# An antibody Fv against a phage tail assembly protein, edit by edit

A serine in a loop of this phage tail assembly protein touched both chains of the starting antibody Fv, through side-chain packing and a backbone hydrogen bond. The site also took in a hydrophobic patch, a cluster of basic residues and the target's N-terminal methionine.

Target sequence: MKTVKLDNPITVEGIEVSELTFRPVKVRDCLAMERAGSSDFEKEVGLIANLASVTKETILELYFADYMKIQEELKVFFPPVTQRT

Starting design: VH: QVQLQESGPGLVKPSQTLSLTCSFSGFSLTKEENAVGWIRQPSGKGLEWLAHIFSGDTKAYNPSLKSRLTISKDTSKNQVSLKITSVTAADTAVYFCARINTLIMAFDSWGQGTLVTVSS VL: DIQMTQSTSSLSASVGDRVTITCRASQSVGIHVNWYQQKPGKAVKLLIYWIDVLHSGVPSRFSGSGSGTDYTLTISSLQQEDFATYFCQQDLAFRSTFGQGTKLEIK

Co-folded model of the target and the binder:
């Protein structure tokens, strides 16, 4: 489990949310992401939503700086970026 | 072995505050993979979620009841409490607490429930 | 606002039948759909999580499926011990919602 504090809190179901907690990614999550048929960005948003136990709409409400903090933290669950072109 | 047990007053008068305690064993709220939820069931009716409480400071409430609900925990005693203010006959139900496995987001272990009746 | 609708409140079937119980979400909820079994006098039991993953100790005759906003619980060959009420649920960190329940009665 990884917790990421948001510099810019968002409102979820009437609650102010200042942090999100992510479960470890399973191989089945990567498989589900491949089958989404959406753009690479939309696939990533869906994966992040599933790991945080929130909706995709919730992830879309994040400020981009906070989204980048989440990407940086979650790279611990993915192959190193330097292995991609 | 995960076990949860609800305790409550059995009978509460209208307009009073209903206080419930969930005592549990076999897991701890010091671990992020564990949370506790409260659910109720009026006689012959379905299940209604009331609140979640997580190992950190995070809480969530059913929006239709939020103004009347307070969930709290005592991590050292393995207890979670729920208060419902200004009760009416509509709050008569069996009240359950359950462990939330946050790795899957499901109630994977439930208490047996405790009946609370709101009557004058 | 997320709602889970089980339009069938009760269902009668015989031992050995294939039974399907349905649930509809008012909006997409990703993978966060669970199924529970409630029997009189017993603790509520988790059957299925993440739409189609069978919980440990649950017999293989139970299965789940779904796409979009429509979800199903299937019992491939109904047994006498399967007489119970079944609930679908969406469970998210900040909001949880149960379906109304479907009572399964054995003829």
């Amino acid at each position: 489990m990884k917790t990421v504090k948001l510099d810019n809190p968002i409102t979820v179901e009437g609650i102010e949310v200042s942090e999100l907690t992510f479960r470890p990614v399973k191989v089945r999550d990567c498989l589900a992401m491949e089958r989404a048929g959406s753009s690479d960005f939309e696939k990533e948003v869906g994966l992040i939503a599933n790991l945080a136990s929130v909706t995709k709409e919730t992830i879309l409400e994040l400020y981009f700086a906070d989204y980048m903090k989440i990407q940086e933290e979650l790279k611990v669950f993915f192959p190193p970026v330097t292995q991609r072109t | 072995q995960v076990q949860l047990q609800e305790s409550g007053p059995g009978l509460v008068k209208p307009s009073q505050t209903l206080s419930l305690t969930c005592s549990f064993s076999g897991f701890s709220l010091t671990k992020e993979e564990n949370a506790v939820g409260w659910i109720r069931q009026p006689s012959g009716k379905g299940l209604e979620w009331l609140a979640h409480i997580f190992s950190g400071d995070t809480k969530a409430y059913n929006p239709s009841l939020k103004s009347r609900l307070t969930i709290s925990k005592d991590t050292s005693k393995n207890q979670v409490s729920l208060k419902i203010t200004s009760v009416t006959a509509a709050d008569t139900a069996v009240y359950f607490c359950a462990r939330i496995n946050t790795l899957i987001m499901a109630f994977d272990s439930w208490g047996q429930g405790t009946l609370v009746t709101v009557s004058s | 606002d997320i709602q889970m609708t089980q339009s069938t409140s009760s269902l009668s079937a015989s031992v050995g039948d294939r039974v399907t119980i349905t649930c509809r979400a008012s909006q997409s909820v990703g993978i966060h759909v669970n199924w529970y079994q409630q029997k009189p006098g017993k603790a509520v039991k988790l059957l299925i999580y993440w739409i189609d993953v069978l919980h440990s100790g649950v017999p293989s005759r139970f299965s789940g499926s779904g796409s979009g906003t429509d979800y199903t619980l299937t019992i491939s060959s109904l047994q006498q011990e399967d007489f119970a009420t079944y609930f679908c649920q969406q469970d998210l960190a900040f909001r949880s919602t149960f379906g109304q329940g479907t009572k399964l009665e054995i003829k």

All structures and outcomes here came from computational prediction, and none was confirmed by experiment. Numbering is sequential along each chain, and binder residues are labelled heavy or light. Each variant was made from, and compared with, the best design up to that point, called the working design.

## The CDR3 loops and their neighbours

Light F94N replaced a CDR-L3 phenylalanine that lay against target V12, I15, V17 and V54, the hydrophobic patch. The edit was predicted to destabilize the complex severely and was discarded. No reliable binding pose emerged, so there were no new contacts to examine. A small polar amide was probably a poor substitute for a ring covering several aliphatic side chains.

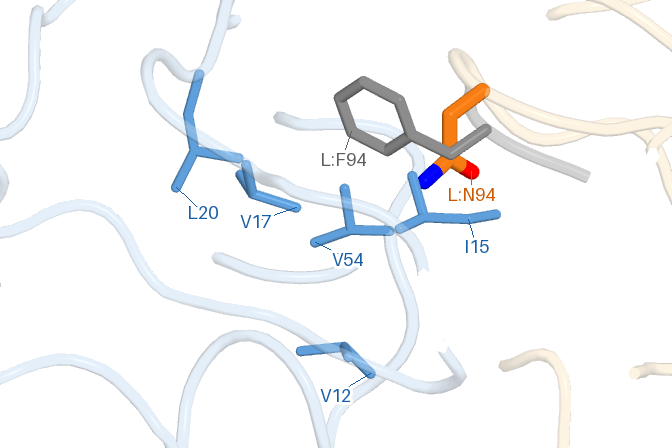
Light F94N beside target V12, I15, V17 and V54, with the old side chain gray, the new one orange and target residues blue. Each close-up shows one of several predicted models, with close polar atoms joined by dashes; a bond that most other predictions lack is treated as absent in the text.

Heavy T102R lengthened a CDR-H3 residue that had only grazed target M1. This was predicted to stabilize the complex, and the variant became the working design. The arginine packed against target M1 and T21 without forming a salt bridge, which suggested that its reach mattered more than its charge.

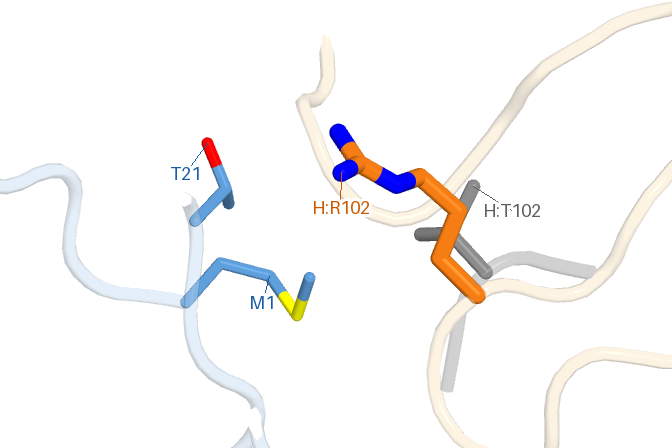
Heavy T102R with target M1 and T21.

The next variant combined heavy A60F, heavy L103Q and light I31P. Heavy A60 had brushed target I15, heavy L103 had rested on target M1, and light I31 on target N50. Together the edits were predicted to destabilize the complex, and none was kept. The phenylalanine and light F94 both gained packing on target I15, the proline stayed against target N50, and heavy R102 added a hydrogen bond to target T21. The glutamine, however, only skimmed target M1 and R23. Lost methionine packing or a proline-constrained CDR-L1 may have outweighed the gains.

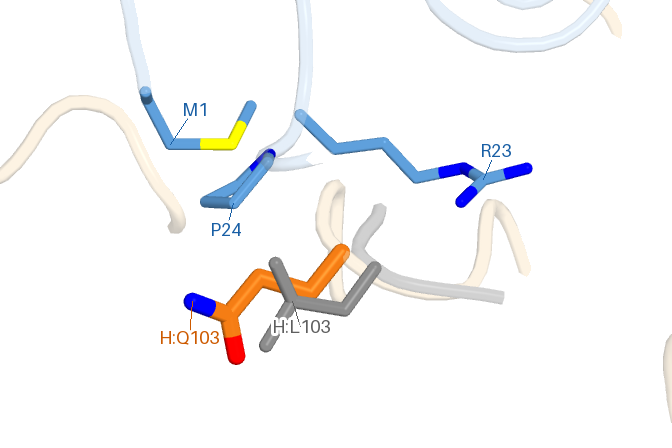
Heavy L103Q with target M1, R23 and P24.

Heavy E32D, heavy R102V and light L92M also came together. Heavy E32 had touched target M1 and hydrogen-bonded to T3, heavy R102 had spanned target M1 and T21, and light L92 had covered target S53 and V54. The prediction was a destabilized complex, so the working design stood. Both shorter heavy-chain residues still reached target M1, but the T3 bond and T21 packing disappeared, while the methionine added target T55. Lost reach was a plausible cause, although no single edit could be blamed.

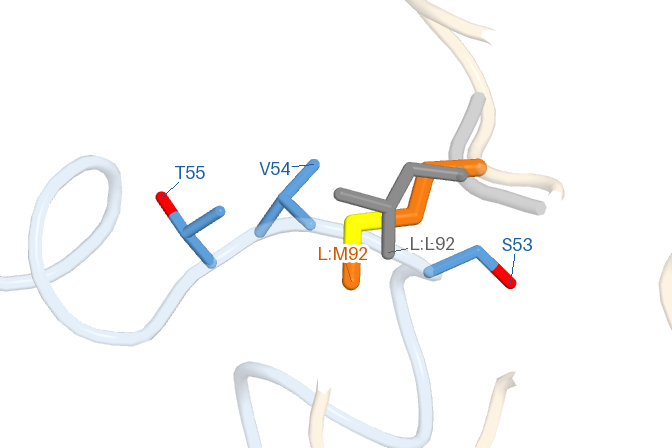
Light L92M with target S53, V54 and T55.

Light F94Y added a hydroxyl to the ring that, in the working design, contacted target V12, V17 and V54. Predicted stability was essentially unchanged, and the phenylalanine stayed. The tyrosine lay on target I15, V17 and V54 and hydrogen-bonded to the backbone of target E19. That bond may only have repaid the cost of taking the hydroxyl out of water.

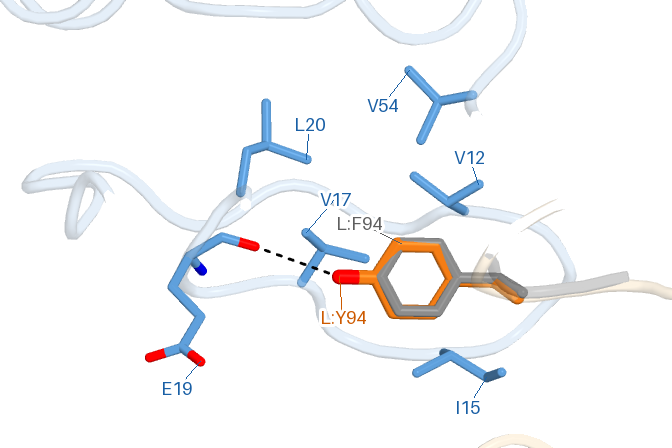
Light F94Y among target V12, I15, V17, E19 and V54.

Heavy R102H put an imidazole in place of the arginine lying across target M1 and T21. It was predicted to destabilize the complex greatly, and arginine was retained. The variant could not be placed on the target with confidence. Histidine is shorter, stiffer and mostly neutral, so it may have been unable to follow the surface as arginine did.

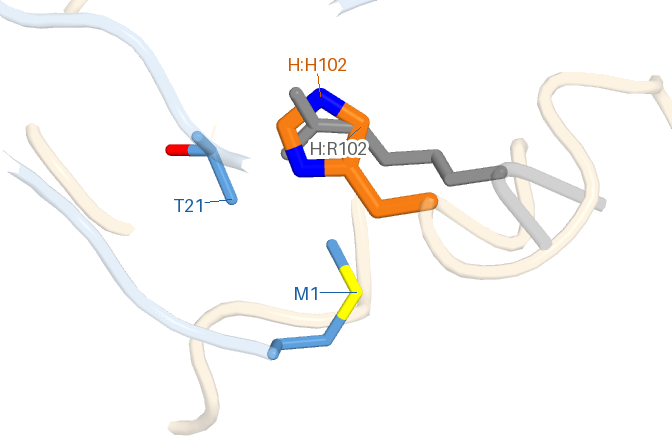
Heavy R102H near target M1 and T21.

## Around the target's N50 helix and S53 loop

Heavy Y61E, heavy L103I and light G30Q were tried as a set. Heavy Y61 had made glancing contact with target I15, as had light G30 with target N50, while heavy L103 sat on target M1. The complex was predicted to be about as stable as before, and the edits were not carried forward. The glutamate remained marginal, the isoleucine preserved the methionine contact, and the glutamine reached target N50 and K56. Either the added packing was worth little or opposing effects cancelled.

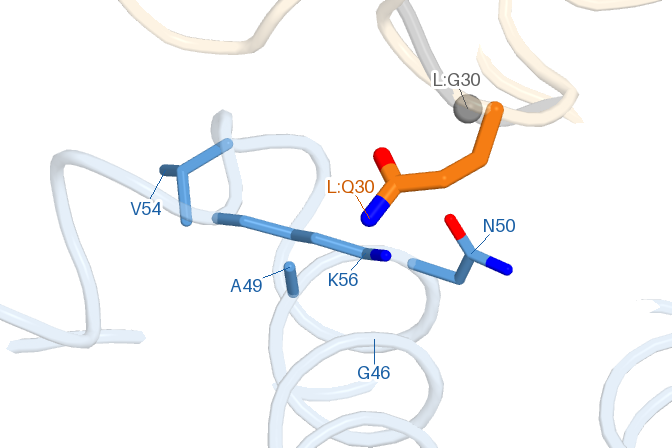
Light G30Q with target A49, N50, V54 and K56.

Light L92I swapped the leucine on target S53 and V54 for its isomer. The swap was predicted to destabilize the complex and was dropped. Isoleucine kept target S53 but lost V54, probably because branching nearer the backbone left less bulk where the valine lay. Equal hydrophobicity does not guarantee equal fit.

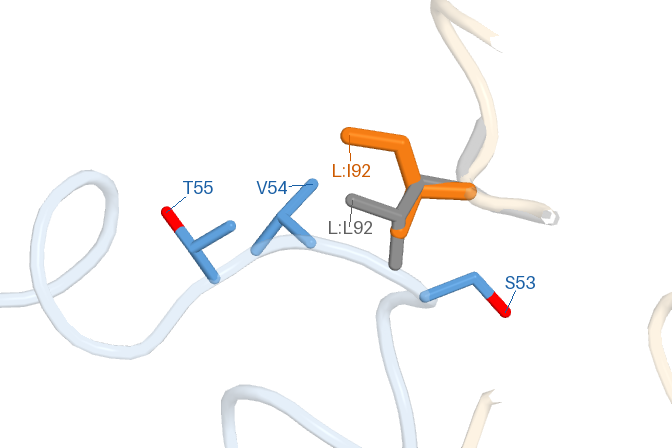
Light L92I beside target S53, V54 and T55.

Light I31D introduced a negative charge into CDR-L1, where the isoleucine had leaned on target N50. The edit was predicted to stabilize the complex and joined the working design. The aspartate formed a salt bridge with target R23 and hydrogen-bonded to target N50 through both backbone and side chain. These polar partners apparently suited a carboxylate well enough to offset the nearby negative charge of target D29 and the loss of heavy E32 packing on target M1.

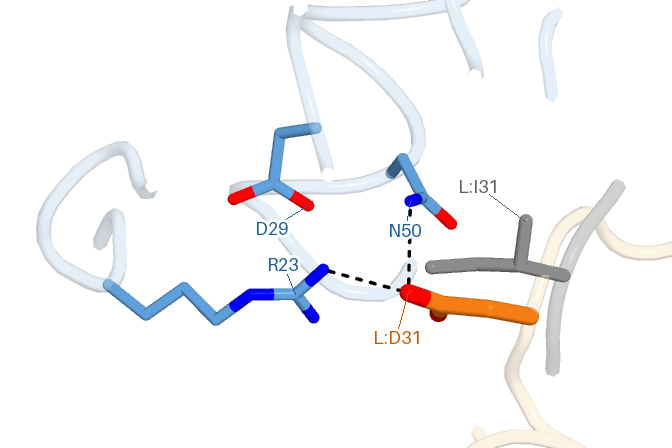
Light I31D with target R23, D29 and N50.

Light A93G removed the methyl group from a residue whose backbone hydrogen-bonded to the backbone of target S53. A large destabilization was predicted, so alanine stayed. The backbone bond survived, light H32 gained packing on target N50, and light R95 bonded to the backbone of target E13. However, light D31 lost its salt bridge to target R23, and light F94 lost target V12. The alanine may have held CDR-L3 in a shape that positioned other contacts.

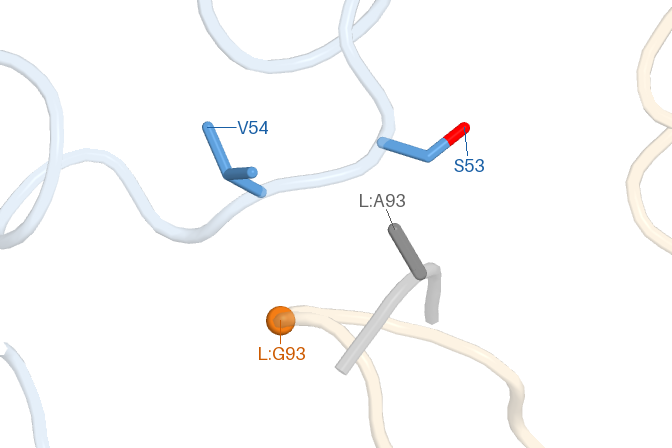
Light A93G with target S53 and V54, the old binder laid onto the new pose.

## The hydrophobic patch and the surrounding loops

Light D91G, F94Y and R95G changed CDR-L3 in one variant. Light D91 had no persistent target contact, light F94 covered target V12, V17 and V54, and light R95 packed and formed a salt bridge with target E13. The combination was predicted to stabilize the complex, and all three edits were carried forward.

The tyrosine kept the ring's contacts and hydrogen-bonded to the backbone of target E19, while neither glycine engaged the target steadily. Heavy E32 traded its bond to target T3 for packing on M1, light D31 gained packing on target N50, and heavy M105 eased away from target S53. Light D1 ended up near the like charge of target E13. These mixed changes did not clearly explain the gain. Since tyrosine alone had been neutral earlier, the glycines may have let the loop settle differently around it.

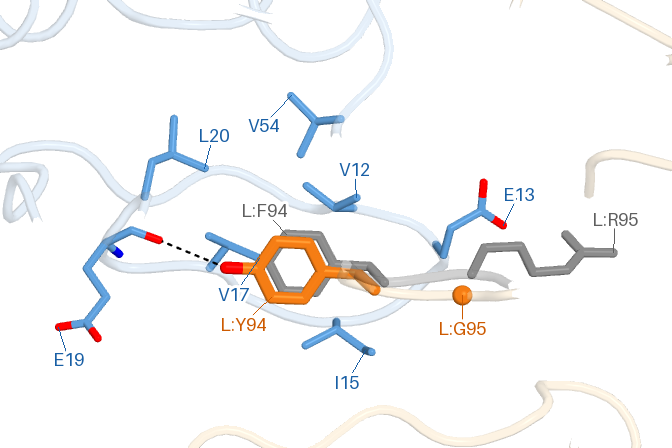
Light F94Y and R95G with target V12, E13, V17, E19 and V54.

Heavy A60E, light H32N and light V53W followed. Heavy A60 and light V53 had been at the fringes of target I15 and R28, respectively, whereas light H32 hydrogen-bonded to the backbone of target N50 and pressed on target S53. The variant was predicted to destabilize the complex sharply and was set aside. It gave no dependable pose. Losing the histidine's contacts was one possible cause, but a charge beside the hydrophobic patch or the tryptophan's bulk could also have contributed.

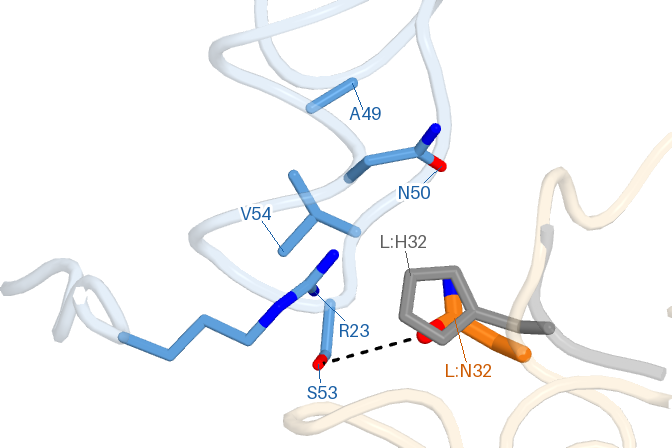
Light H32N with target R23, N50, S53 and V54.

Another variant joined heavy E33Y, heavy R102H and light G30S. Heavy E33 had scarcely reached target M1, heavy R102 lay on target M1 and T21, and light G30 grazed target N50. Strong destabilization was predicted, leaving the working design unchanged. The pose was too uncertain to interpret. Heavy R102H had done the same on its own, making it the likeliest cause without clearing the other edits.

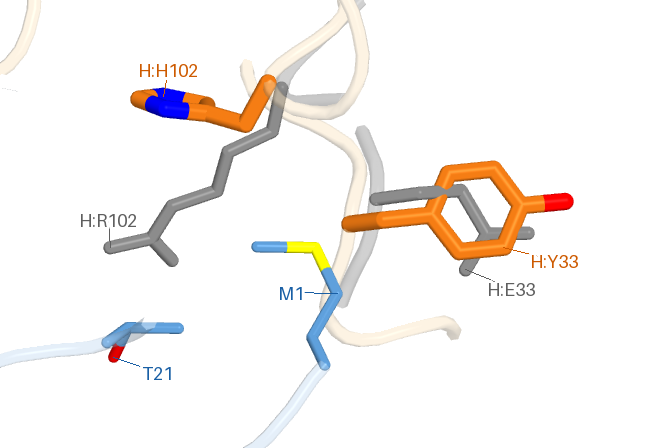
Heavy R102H and E33Y near target M1 and T21, with the variant laid onto the earlier design's pose.

Light Y94V replaced the ring that covered target V12, V17 and V54 and bonded to the backbone of target E19. This was predicted to destabilize the complex, and tyrosine remained. Valine packed only on target I15. Heavy K66 also lost its hydrogen bond to the backbone of target G14, although heavy E32 regained target T3 and heavy M105 regained target S53. Taken with the asparagine result, this suggested that the patch needed an aromatic ring's breadth as well as its hydrophobicity.

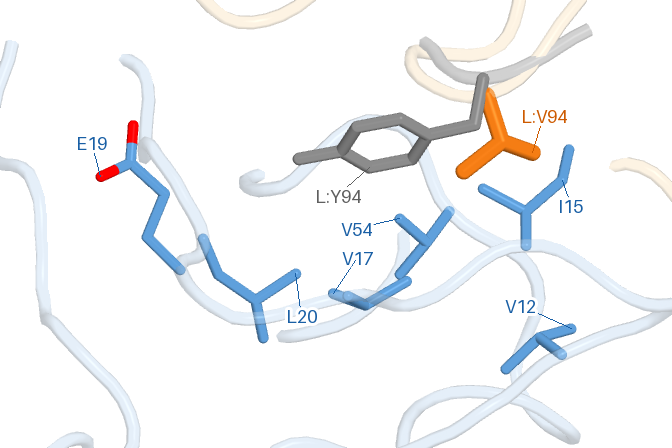
Light Y94V among target V12, I15, V17, E19 and V54.

## CDR-L1 and the heavy-chain loops

Light G30N gave a side chain to the glycine that brushed target N50. The complex was predicted to be destabilized, and the edit was not adopted. The asparagine made only faint contact with target A49, N50 and V54. Heavy E32 recovered its bond to target T3, but light D31 lost its backbone hydrogen bond to target N50. Glutamine had been tolerated here in an earlier combination, so a disturbance of the neighbouring aspartate seemed likelier than a strict need for glycine.

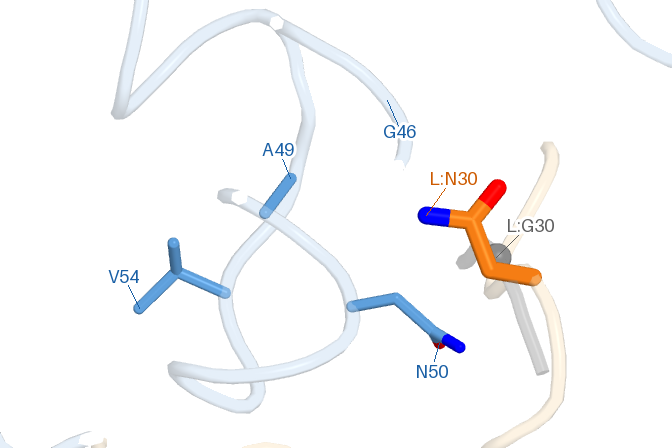
Light G30N with target G46, A49, N50 and V54.

Heavy K59T, light G30A and light D31N were made together. Heavy K59 and light G30 had lightly touched target I15 and N50, respectively. Light D31, near target D29, had a salt bridge to target R23 plus packing and a backbone bond to target N50. The set was predicted to destabilize the complex severely and was rejected.

The asparagine kept only the packing on target N50, the alanine remained marginal, and the threonine had no lasting contact. Light D52 lost its salt bridge to target R28, light L92 lost target S53, and heavy E32 lost target M1. New hydrogen bonds linked heavy E32, T58 and R102 to target T3, E19 and T21, respectively. Removing the charge at light 31 plausibly loosened the light chain's hold on the basic cluster, though that edit was not isolated.

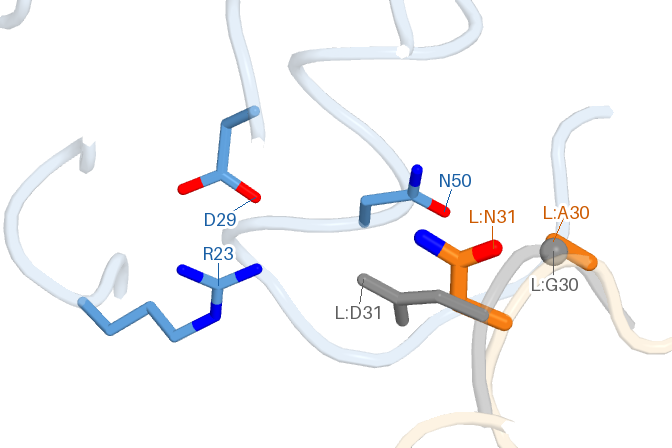
Light D31N and G30A with target R23, D29 and N50.

Heavy M105F placed a ring in CDR-H3 where methionine was just within reach of target S53. It was predicted to destabilize the complex, so methionine stayed. The phenylalanine did pack against target S53, and the contacts therefore did not explain the result. A rigid ring may have fitted less comfortably than a flexible chain.

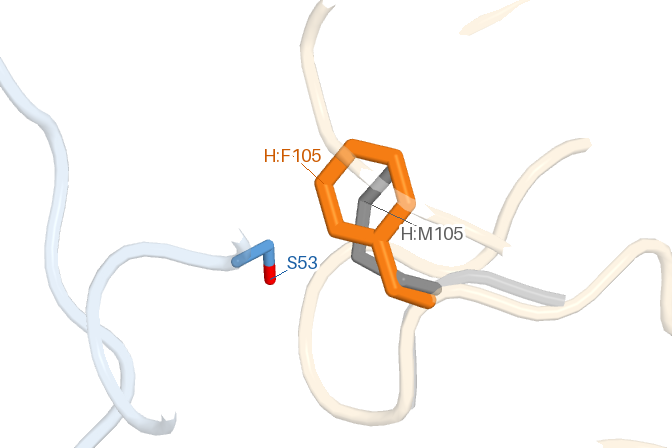
Heavy M105F beside target S53.

## What this target wants from a binder

The best design overall carried heavy T102R and light I31D, D91G, F94Y and R95G. Its complex was predicted to be far more stable than the starting one, with a confidently modelled interface.

Final design: VH: QVQLQESGPGLVKPSQTLSLTCSFSGFSLTKEENAVGWIRQPSGKGLEWLAHIFSGDTKAYNPSLKSRLTISKDTSKNQVSLKITSVTAADTAVYFCARINRLIMAFDSWGQGTLVTVSS VL: DIQMTQSTSSLSASVGDRVTITCRASQSVGDHVNWYQQKPGKAVKLLIYWIDVLHSGVPSRFSGSGSGTDYTLTISSLQQEDFATYFCQQGLAYGSTFGQGTKLEIK

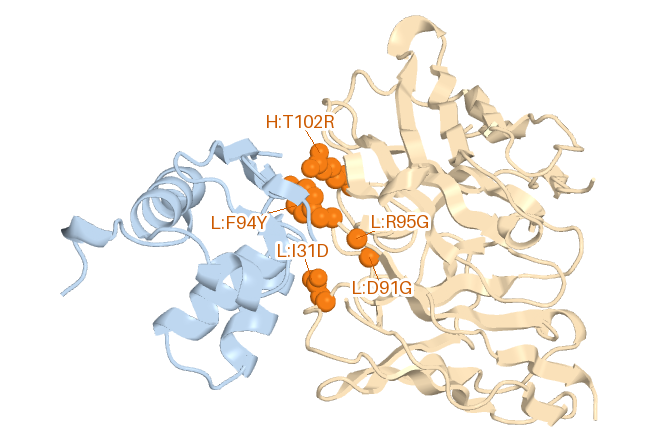
The whole final complex, with the target pale blue, the binder pale orange and side chains that differ from the start as orange spheres.

The predictions favored an aromatic ring at light 94 over target V12, V17 and V54, an aspartate at light 31 facing target R23 and N50, and a long arginine at heavy 102 across target M1 and T21. At the target's S53 loop, they preferred leucine at light 92, alanine at light 93 and methionine at heavy 105. Glycines at light 91 and 95 were favored as a package with the tyrosine and were never tested separately.

Light H32 on target N50 and S53, light W50 across target R23, K26 and R28, and light D52 paired with target R28 also supported the modelled interface, as did heavy E32 and L103 on target M1. Their individual contributions were not isolated.

The predictions argued against small side chains at light 94, histidine at heavy 102, glycine at light 93, isoleucine at light 92 and asparagine at light 30. They also gave little reward for extra bulk at lightly touching positions, favoring side chains whose length, shape and charge matched the target surface opposite them.